Binder mutations against bacterial nitrogen regulatory protein PII 1

Target, nitrogen regulatory protein PII 1: MQPSARNGAAQTDRAKPHKGRISPTAGAAVLLQATQDKGEHQMQMIRTIIRPEKTTEVLSELMSAGFPAVTKLDVVGRGKQKGIMVGDVQYDEIPKQMLMLVVNDEDKDDAVRVILRVARTGENGHYGDGRVFVSSVSEAWTISTGKAGL

Starting minibinder: MKKYEGQKFTLEEAIAVAEDLLDGEDGVVTFESESGLFMYYHVDDGVPEVFVPKAAEQDLFTVISLSKFNDN

This is the structural model for those sequences.
Amino acid sequence: MQPSARNGAAQTDRAKPHKGRISPTAGAAVLLQATQDKGEHQMQMIRTIIRPEKTTEVLSELMSAGFPAVTKLDVVGRGKQKGIMVGDVQYDEIPKQMLMLVVNDEDKDDAVRVILRVARTGENGHYGDGRVFVSSVSEAWTISTGKAGL
Amino acid sequence: MKKYEGQKFTLEEAIAVAEDLLDGEDGVVTFESESGLFMYYHVDDGVPEVFVPKAAEQDLFTVISLSKFNDN
């Protein structure tokens, strides 16, 4: 059986985050606007789905690593049958938490590494520990200042 | 993916769309809800999982990406 860590975004061993870097404020996933740098991907959105009981520890470790601005969402995980949803939400619904944060490209690997290490159960992980999804962010804008960028 | 571009789906319809797009292969189909939240239909080692934010369960969804993992 393949491990559940076969996400397209799970990478480690990248440039370290800048100490003291300020991430967008948590709880407001509103920071998407065009940047001035057309065609360049300077930022990444990380969406990770984790076990609810790991949420506090993951948030704490992300904060310690320089990523304090994280949005949390309640998510439902479903499905255990190949190619077939068991017709309804009632059968296999498992509560999960999604954490969302936007980081600069050079900090992405460090943030993903924290998530992968901390959200894992046991030393080697277990099925259902979660997923990490990474996508590019073309623009971010801060509402209070009207400025582009993180 | 052009087959479904721009169409809006309920959650259950989106799952069926994702199954059609992956066509038995491992991968992920990503949907955006009308409230701007993301739903994922993810298949790894033939085992599908759906991740949908609770706040979006009754939203309509539009497909935004397809990525197949198997390139053997």

Every structure and binding effect described here was predicted by computation, and none was measured.

1. With V to I at position 52, in binder strand 3, predicted affinity for the target decreased. V52 had made a backbone-to-backbone hydrogen bond with target V76, the kind that pairs neighboring strands. Isoleucine offers the same backbone groups, yet this design could not be placed reliably on the target. Its larger beta-branched side chain may have fitted poorly, though there were no dependable contacts to check. The starting binder remained the parent sequence.

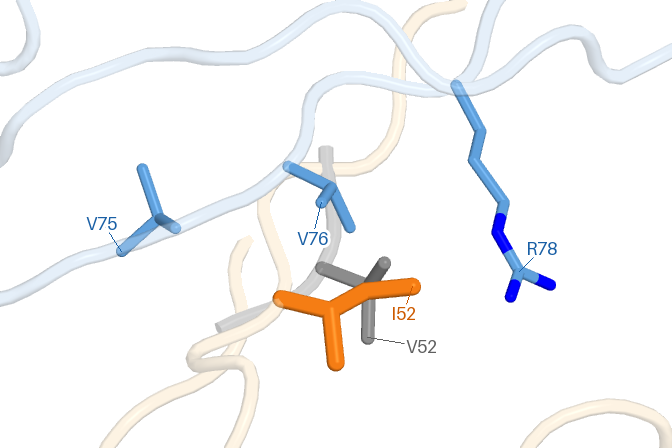
V to I at position 52 near target V75, V76 and R78, with the old side chain gray, the new one orange and target residues blue. Dashes in these pictures mark polar contacts in a single prediction; a bond that most other predictions lack is treated as absent in the text.

2. The predicted outcome of F to E at position 38, Y to F at position 40 and H to V at position 42, all in strand 2, was a gain in binding. Binder E38 still lay against target R47 and added a salt bridge to it. Position 40 kept target F133 but exchanged I49 for R47 and M98. V42 gave up histidine's hydrogen bond to target R131, while packing on both that arginine and F133. Elsewhere, binder D44 settled against target R131, and binder E49 against target Y127. This design alone could not show which mutation helped, and all three were carried forward.

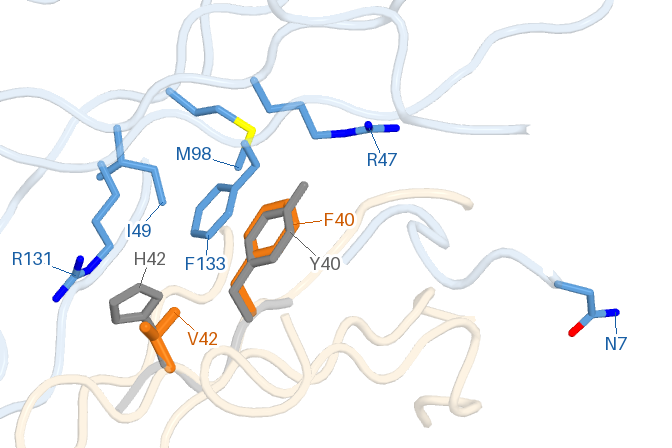
Y to F at position 40 and H to V at position 42, with target R47, I49, M98, R131 and F133.

3. Introduced into the parent sequence, D to G at position 44 preserved modelled binding. This strand 2 aspartate had rested on target R131 and formed a salt bridge with it. Glycine only grazed the arginine, and binder V28 also lost contact with target F133. The salt bridge apparently added little, as can happen when pairing two charges barely repays the cost of removing their water. The parent sequence kept D44.

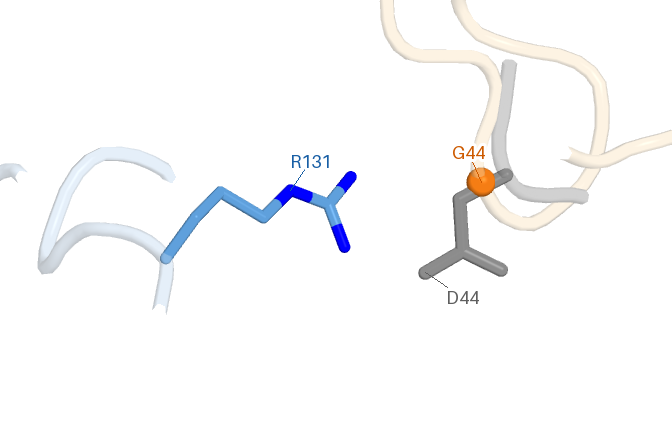
D to G at position 44, beside target R131.

4. V to D at position 50 was computed to be strongly unfavorable for binding. V50, in strand 3, had paired its backbone with target R78 and packed against that residue, whereas the mutant gave no trustworthy complex. An acid near an arginine can look attractive, but aspartate is a poor strand former and may have disturbed the backbone pairing. Valine stayed.

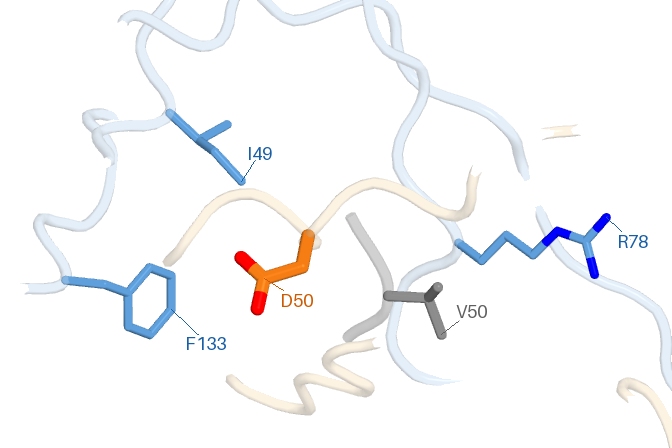
V to D at position 50, with target I49, R78 and F133.

5. V to G at position 42 was a large regression from the parent sequence in predicted binding. The strand 2 valine had touched target R131 and F133, and without it no convincing binding mode emerged. Glycine removes the packing surface and makes a strand more flexible, and either could explain the loss. The mutation was dropped.

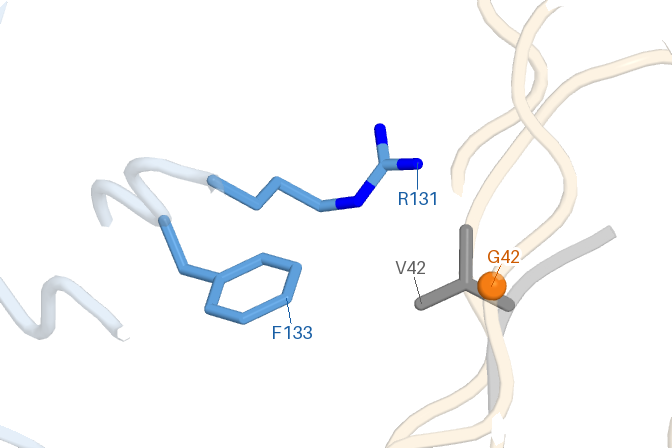
V to G at position 42, next to target R131 and F133.

6. Owing to F to Y at position 40, the modelled complex strengthened, and this design became the parent sequence. Binder F40 had contacted target R47, M98 and F133, while the restored tyrosine kept only F133. No hydrogen bond to the target appeared for its hydroxyl, so the contacts did not explain the gain. The result did suggest that design 2 had owed its advantage to position 38, position 42 or both.

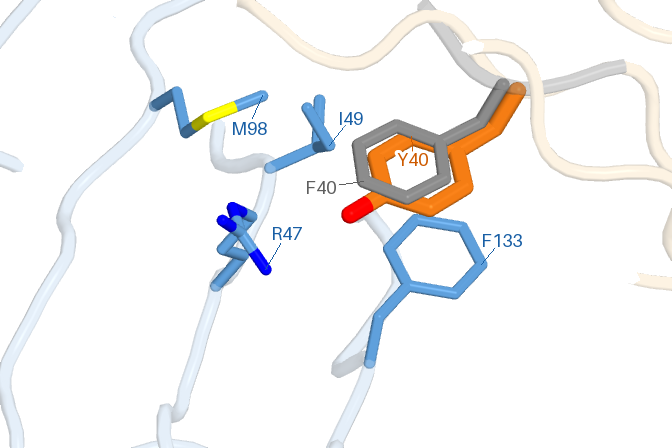
F to Y at position 40, among target R47, I49, M98 and F133.

7. With V to F at position 52, computed affinity increased. Binder F52 retained the backbone hydrogen bond to target V76 and now packed against that residue too, plausibly reinforcing the strand pairing with a nonpolar contact. Since isoleucine had done worse than valine here, the ring's shape or reach probably mattered more than hydrophobicity alone. F52 was carried forward.

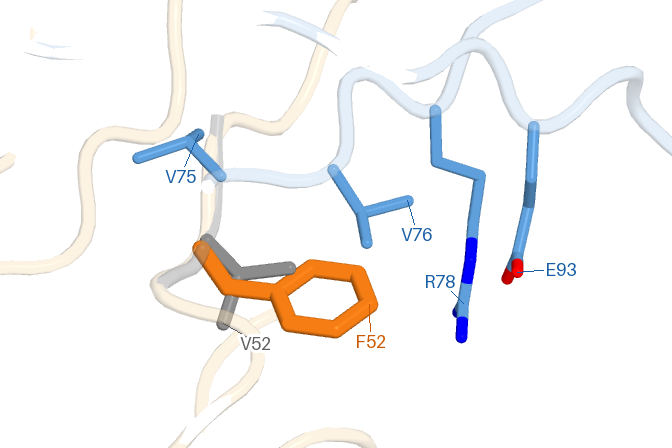
V to F at position 52, with target V75, V76, R78 and E93.

8. The result of P to L at position 53 was a severe loss of predicted binding. The strand 3 proline had leaned on target L73, but the leucine design found no reliable position on the target. Leucine is amply hydrophobic, so the missing feature was more likely proline's compact shape or its restraint on the backbone. The parent sequence was unchanged.

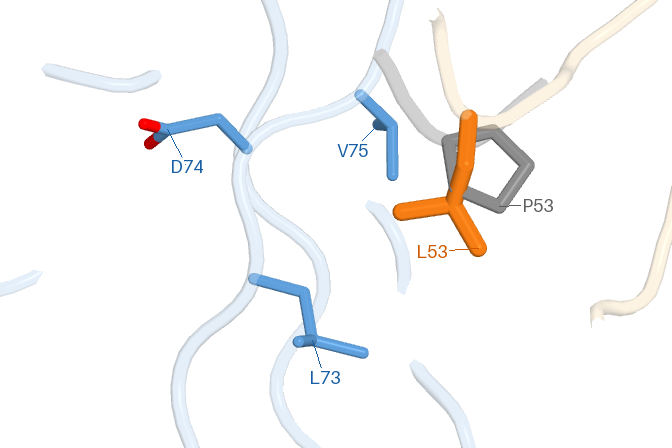
P to L at position 53, alongside target L73, D74 and V75.

9. Built into the parent sequence together, F to V at position 52, K to A at position 54 and F to W at position 61 greatly loosened modelled binding. Position 52 and loop position 54 kept their backbone hydrogen bonds, but both stopped packing on target V76. Binder L37 also came away from target L73. Position 61, in strand 4, had no persistent target contact with either side chain. Undoing design 7 presumably accounted for part of the loss, while the other two mutations could not be judged separately. None was kept.

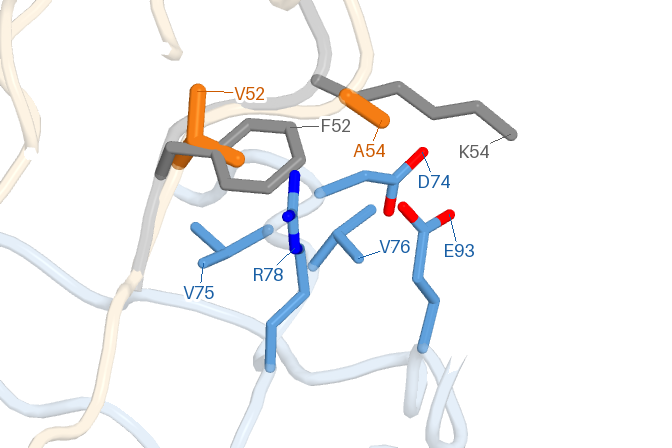
K to A at position 54 and F to V at position 52, with target D74, V75, V76, R78 and E93.

10. E to I at position 38 had a favorable predicted effect on binding, giving a new parent sequence. Isoleucine gave up the salt bridge to target R47 but still packed against it. Binder Y40 gained contact with the same arginine, although binder L37 lost its packing on target L73. Arginine has a nonpolar stem below its charged tip, and a strand-favoring hydrophobic side chain may have suited this spot better than a countercharge.

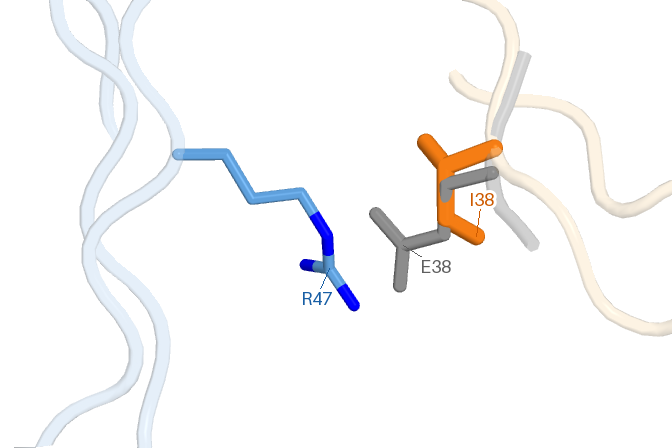
E to I at position 38, beside target R47.

11. F to Y at position 51 showed no real change from the parent sequence in computed binding. Either ring, projecting from strand 3, lay on target I49 and G77, and tyrosine also reached target R131. The shared aromatic packing seemed to be enough, with the hydroxyl merely tolerated. F51 was retained.

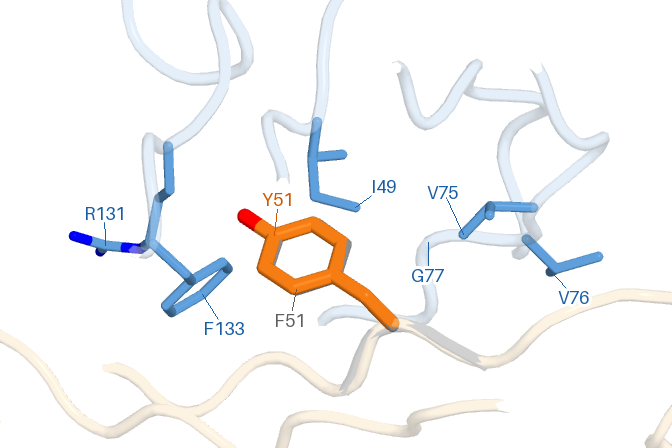
F to Y at position 51, with target residues including I49, G77 and R131.

12. As a result of V to Y at position 50, the predicted complex weakened. Tyrosine kept the backbone hydrogen bond to target R78 and added packing there, and binder P48 gained a backbone hydrogen bond to target K80. However, the salt bridge from binder E12 to target R78 disappeared. The bulky ring may have disturbed the arginine's surroundings at a cost greater than the new contacts repaid. It was not adopted.

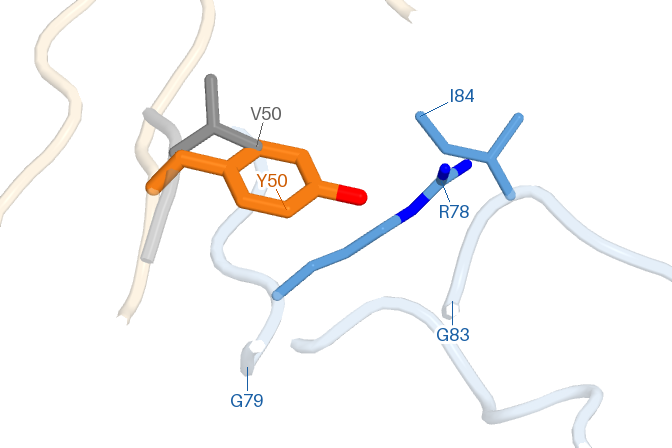
V to Y at position 50, near target R78, G79, G83 and I84.

13. With F to L at position 69, expected affinity was maintained. Neither side chain at this binder loop position made lasting contact with the target, which fitted the neutral result. Binder F51 picked up contact with target R131 to no evident benefit, and the parent sequence stayed as it was.

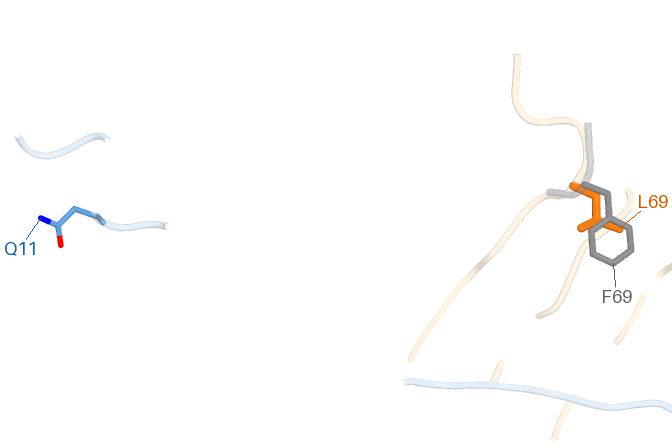
F to L at position 69, with target Q11.

14. The outcome of Y to K at position 40 was a large loss of computed binding. Tyrosine had packed on target R47 and F133. Lysine still touched F133 but put a positive charge close to R47, making repulsion a likely cause. Farther away, binder K54 lost its backbone hydrogen bond and packing with target D74, and formed a salt bridge with target E93 instead. Tyrosine was kept.

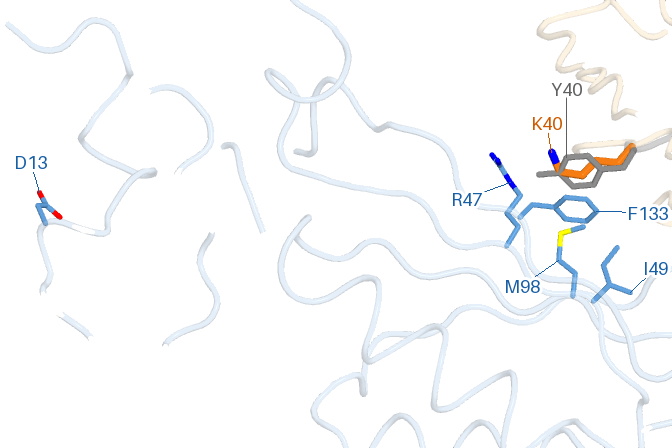
Y to K at position 40, among target D13, R47, I49, M98 and F133.

15. Added to the parent sequence, K to L at position 8, V to N at position 50 and F to V at position 52 sharply loosened predicted binding. Loop position 8 had no stable target contact before or after. Binder N50 kept its backbone pairing with target R78, adding packing and a further hydrogen bond to that residue's backbone. Yet the binder shifted, its E12 lost the salt bridge to target R78, and position 52 stopped packing on target V76. Earlier designs cast suspicion on both strand 3 mutations, but their shares were unresolved. The set was discarded.

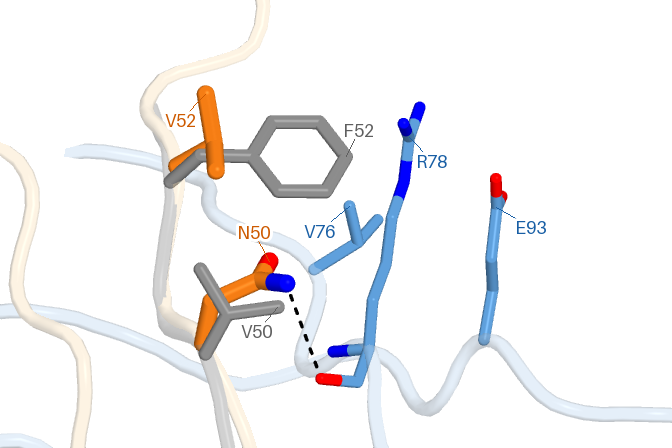
V to N at position 50 and F to V at position 52, with target V76, R78 and E93.

16. The combination of Y to I at position 40, E to M at position 49 and F to Y at position 69 was highly unfavorable for modelled binding. Binder I40 kept target R47 and F133 and added M98. In strand 3, M49 packed on target R78, which the glutamate had only brushed, while binder Y69 skimmed target R131. The binder moved, bringing its E19 into a salt bridge with target K80 and its L37 onto target L73. Meanwhile binder V42 left target R131, and binder K54 lost its backbone bond and packing with target D74. Those losses may have outweighed the gains, though no single mutation could be blamed. None was carried forward.

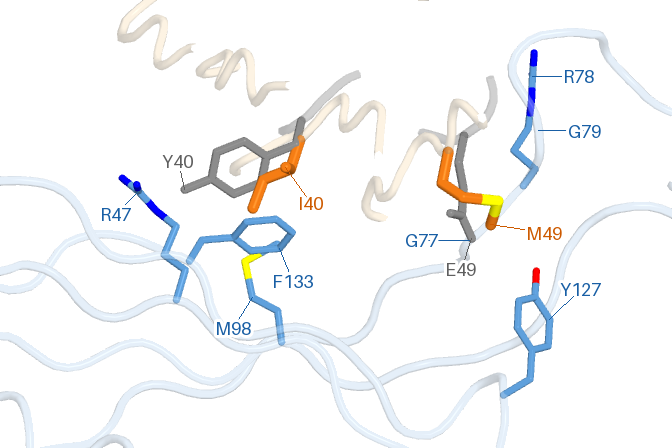
Y to I at position 40 and E to M at position 49, with target residues including R47, R78, M98 and F133.

17. L to V at position 11, I to M at position 15 and V to K at position 28 together fell far below the parent sequence in predicted binding. In helix 1, position 11 lost its faint contact with target R78, while position 15 kept a similarly light one. In strand 1, K28 lay on target F133 as valine had, but binder P53 lost its packing on target L73. Placing a charge in the nonpolar cluster around target F133 was one plausible cost, and altered helix packing was another. The design was set aside.

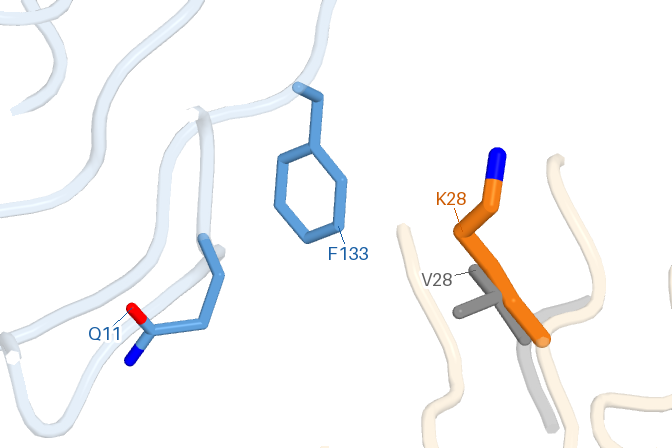
V to K at position 28, near target Q11 and F133.

18. Owing to L to E at position 37, the computed complex weakened greatly. Both side chains at this strand 2 position made only glancing contact with target L73. Binder P53 gained packing on target V75, and binder K54 lost its packing on target D74. These small changes did not readily explain so large a drop, although a charge may have been costly where leucine had supported the binder's own fold. Leucine stayed.

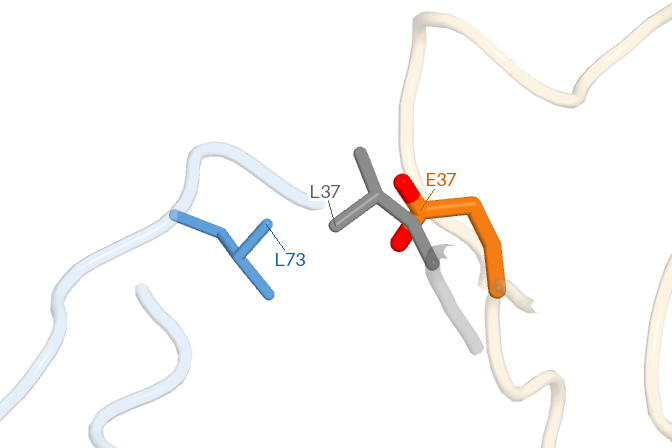
L to E at position 37, beside target L73.

19. With L to Y at position 11, V to A at position 42 and K to V at position 54, predicted affinity decreased steeply. Binder Y11 packed on and hydrogen-bonded to target R78, which leucine had hardly reached, but binder E12 lost its salt bridge to that arginine. The smaller A42 kept target R131 and lost F133. V54 held on to target D74 but traded V76 for V75. Binder F51 gained target R131, while binder P53 lost target L73. Thinner packing at position 42 would be consistent with design 5, though it was not isolated here. These mutations were not kept.

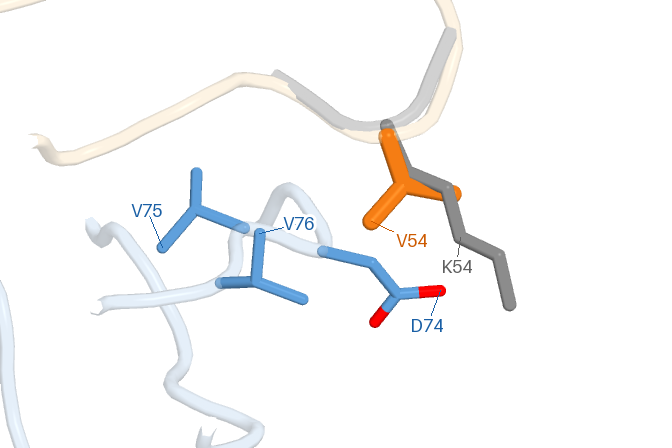
K to V at position 54, with target D74, V75 and V76.

Design 10 was the best overall, with a confidently modelled interface and far better predicted binding than the start. Its net mutations were F to I at position 38, H to V at position 42 and V to F at position 52.

Final binder: MKKYEGQKFTLEEAIAVAEDLLDGEDGVVTFESESGLIMYYVVDDGVPEVFFPKAAEQDLFTVISLSKFNDN

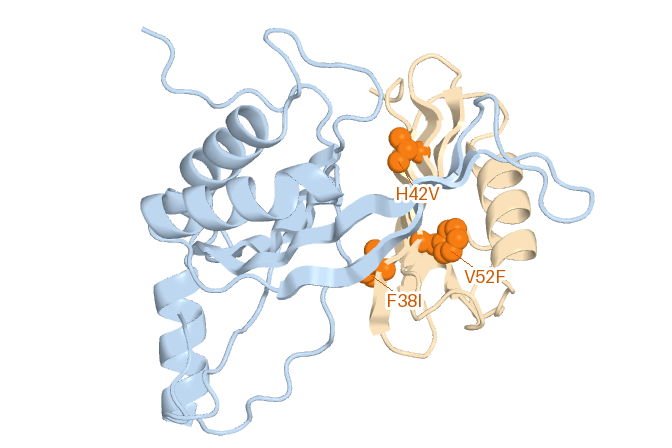
The whole final complex, with the target pale blue, the binder pale orange and side chains that differ from the start as orange spheres.

Taken together, the predictions favored a binder whose backbone at positions 50, 52 and 54 paired with target R78, V76 and D74. Along that edge they preferred compact valine at 50, phenylalanine at 52 to cover target V76, and proline at 53 against target L73. Either phenylalanine or tyrosine served at 51, over target I49 and G77. Binder K54 packed on target D74 and V76, and binder E12 paired with target R78, though neither was tested alone.

Across target R47, R131 and F133, the predictions favored uncharged packing residues: isoleucine at 38, tyrosine at 40 and valine at 42, accompanied by valine at 28. Salt bridges from positions 38 and 44 appeared dispensable. The substitutions to avoid were lysine at 40, glutamate at 37, aspartate or tyrosine at 50, glycine at 42, isoleucine at 52 and leucine at 53. Extra contacts brought no predicted benefit in designs that also lost the backbone pairing with target D74 or the salt bridge to target R78.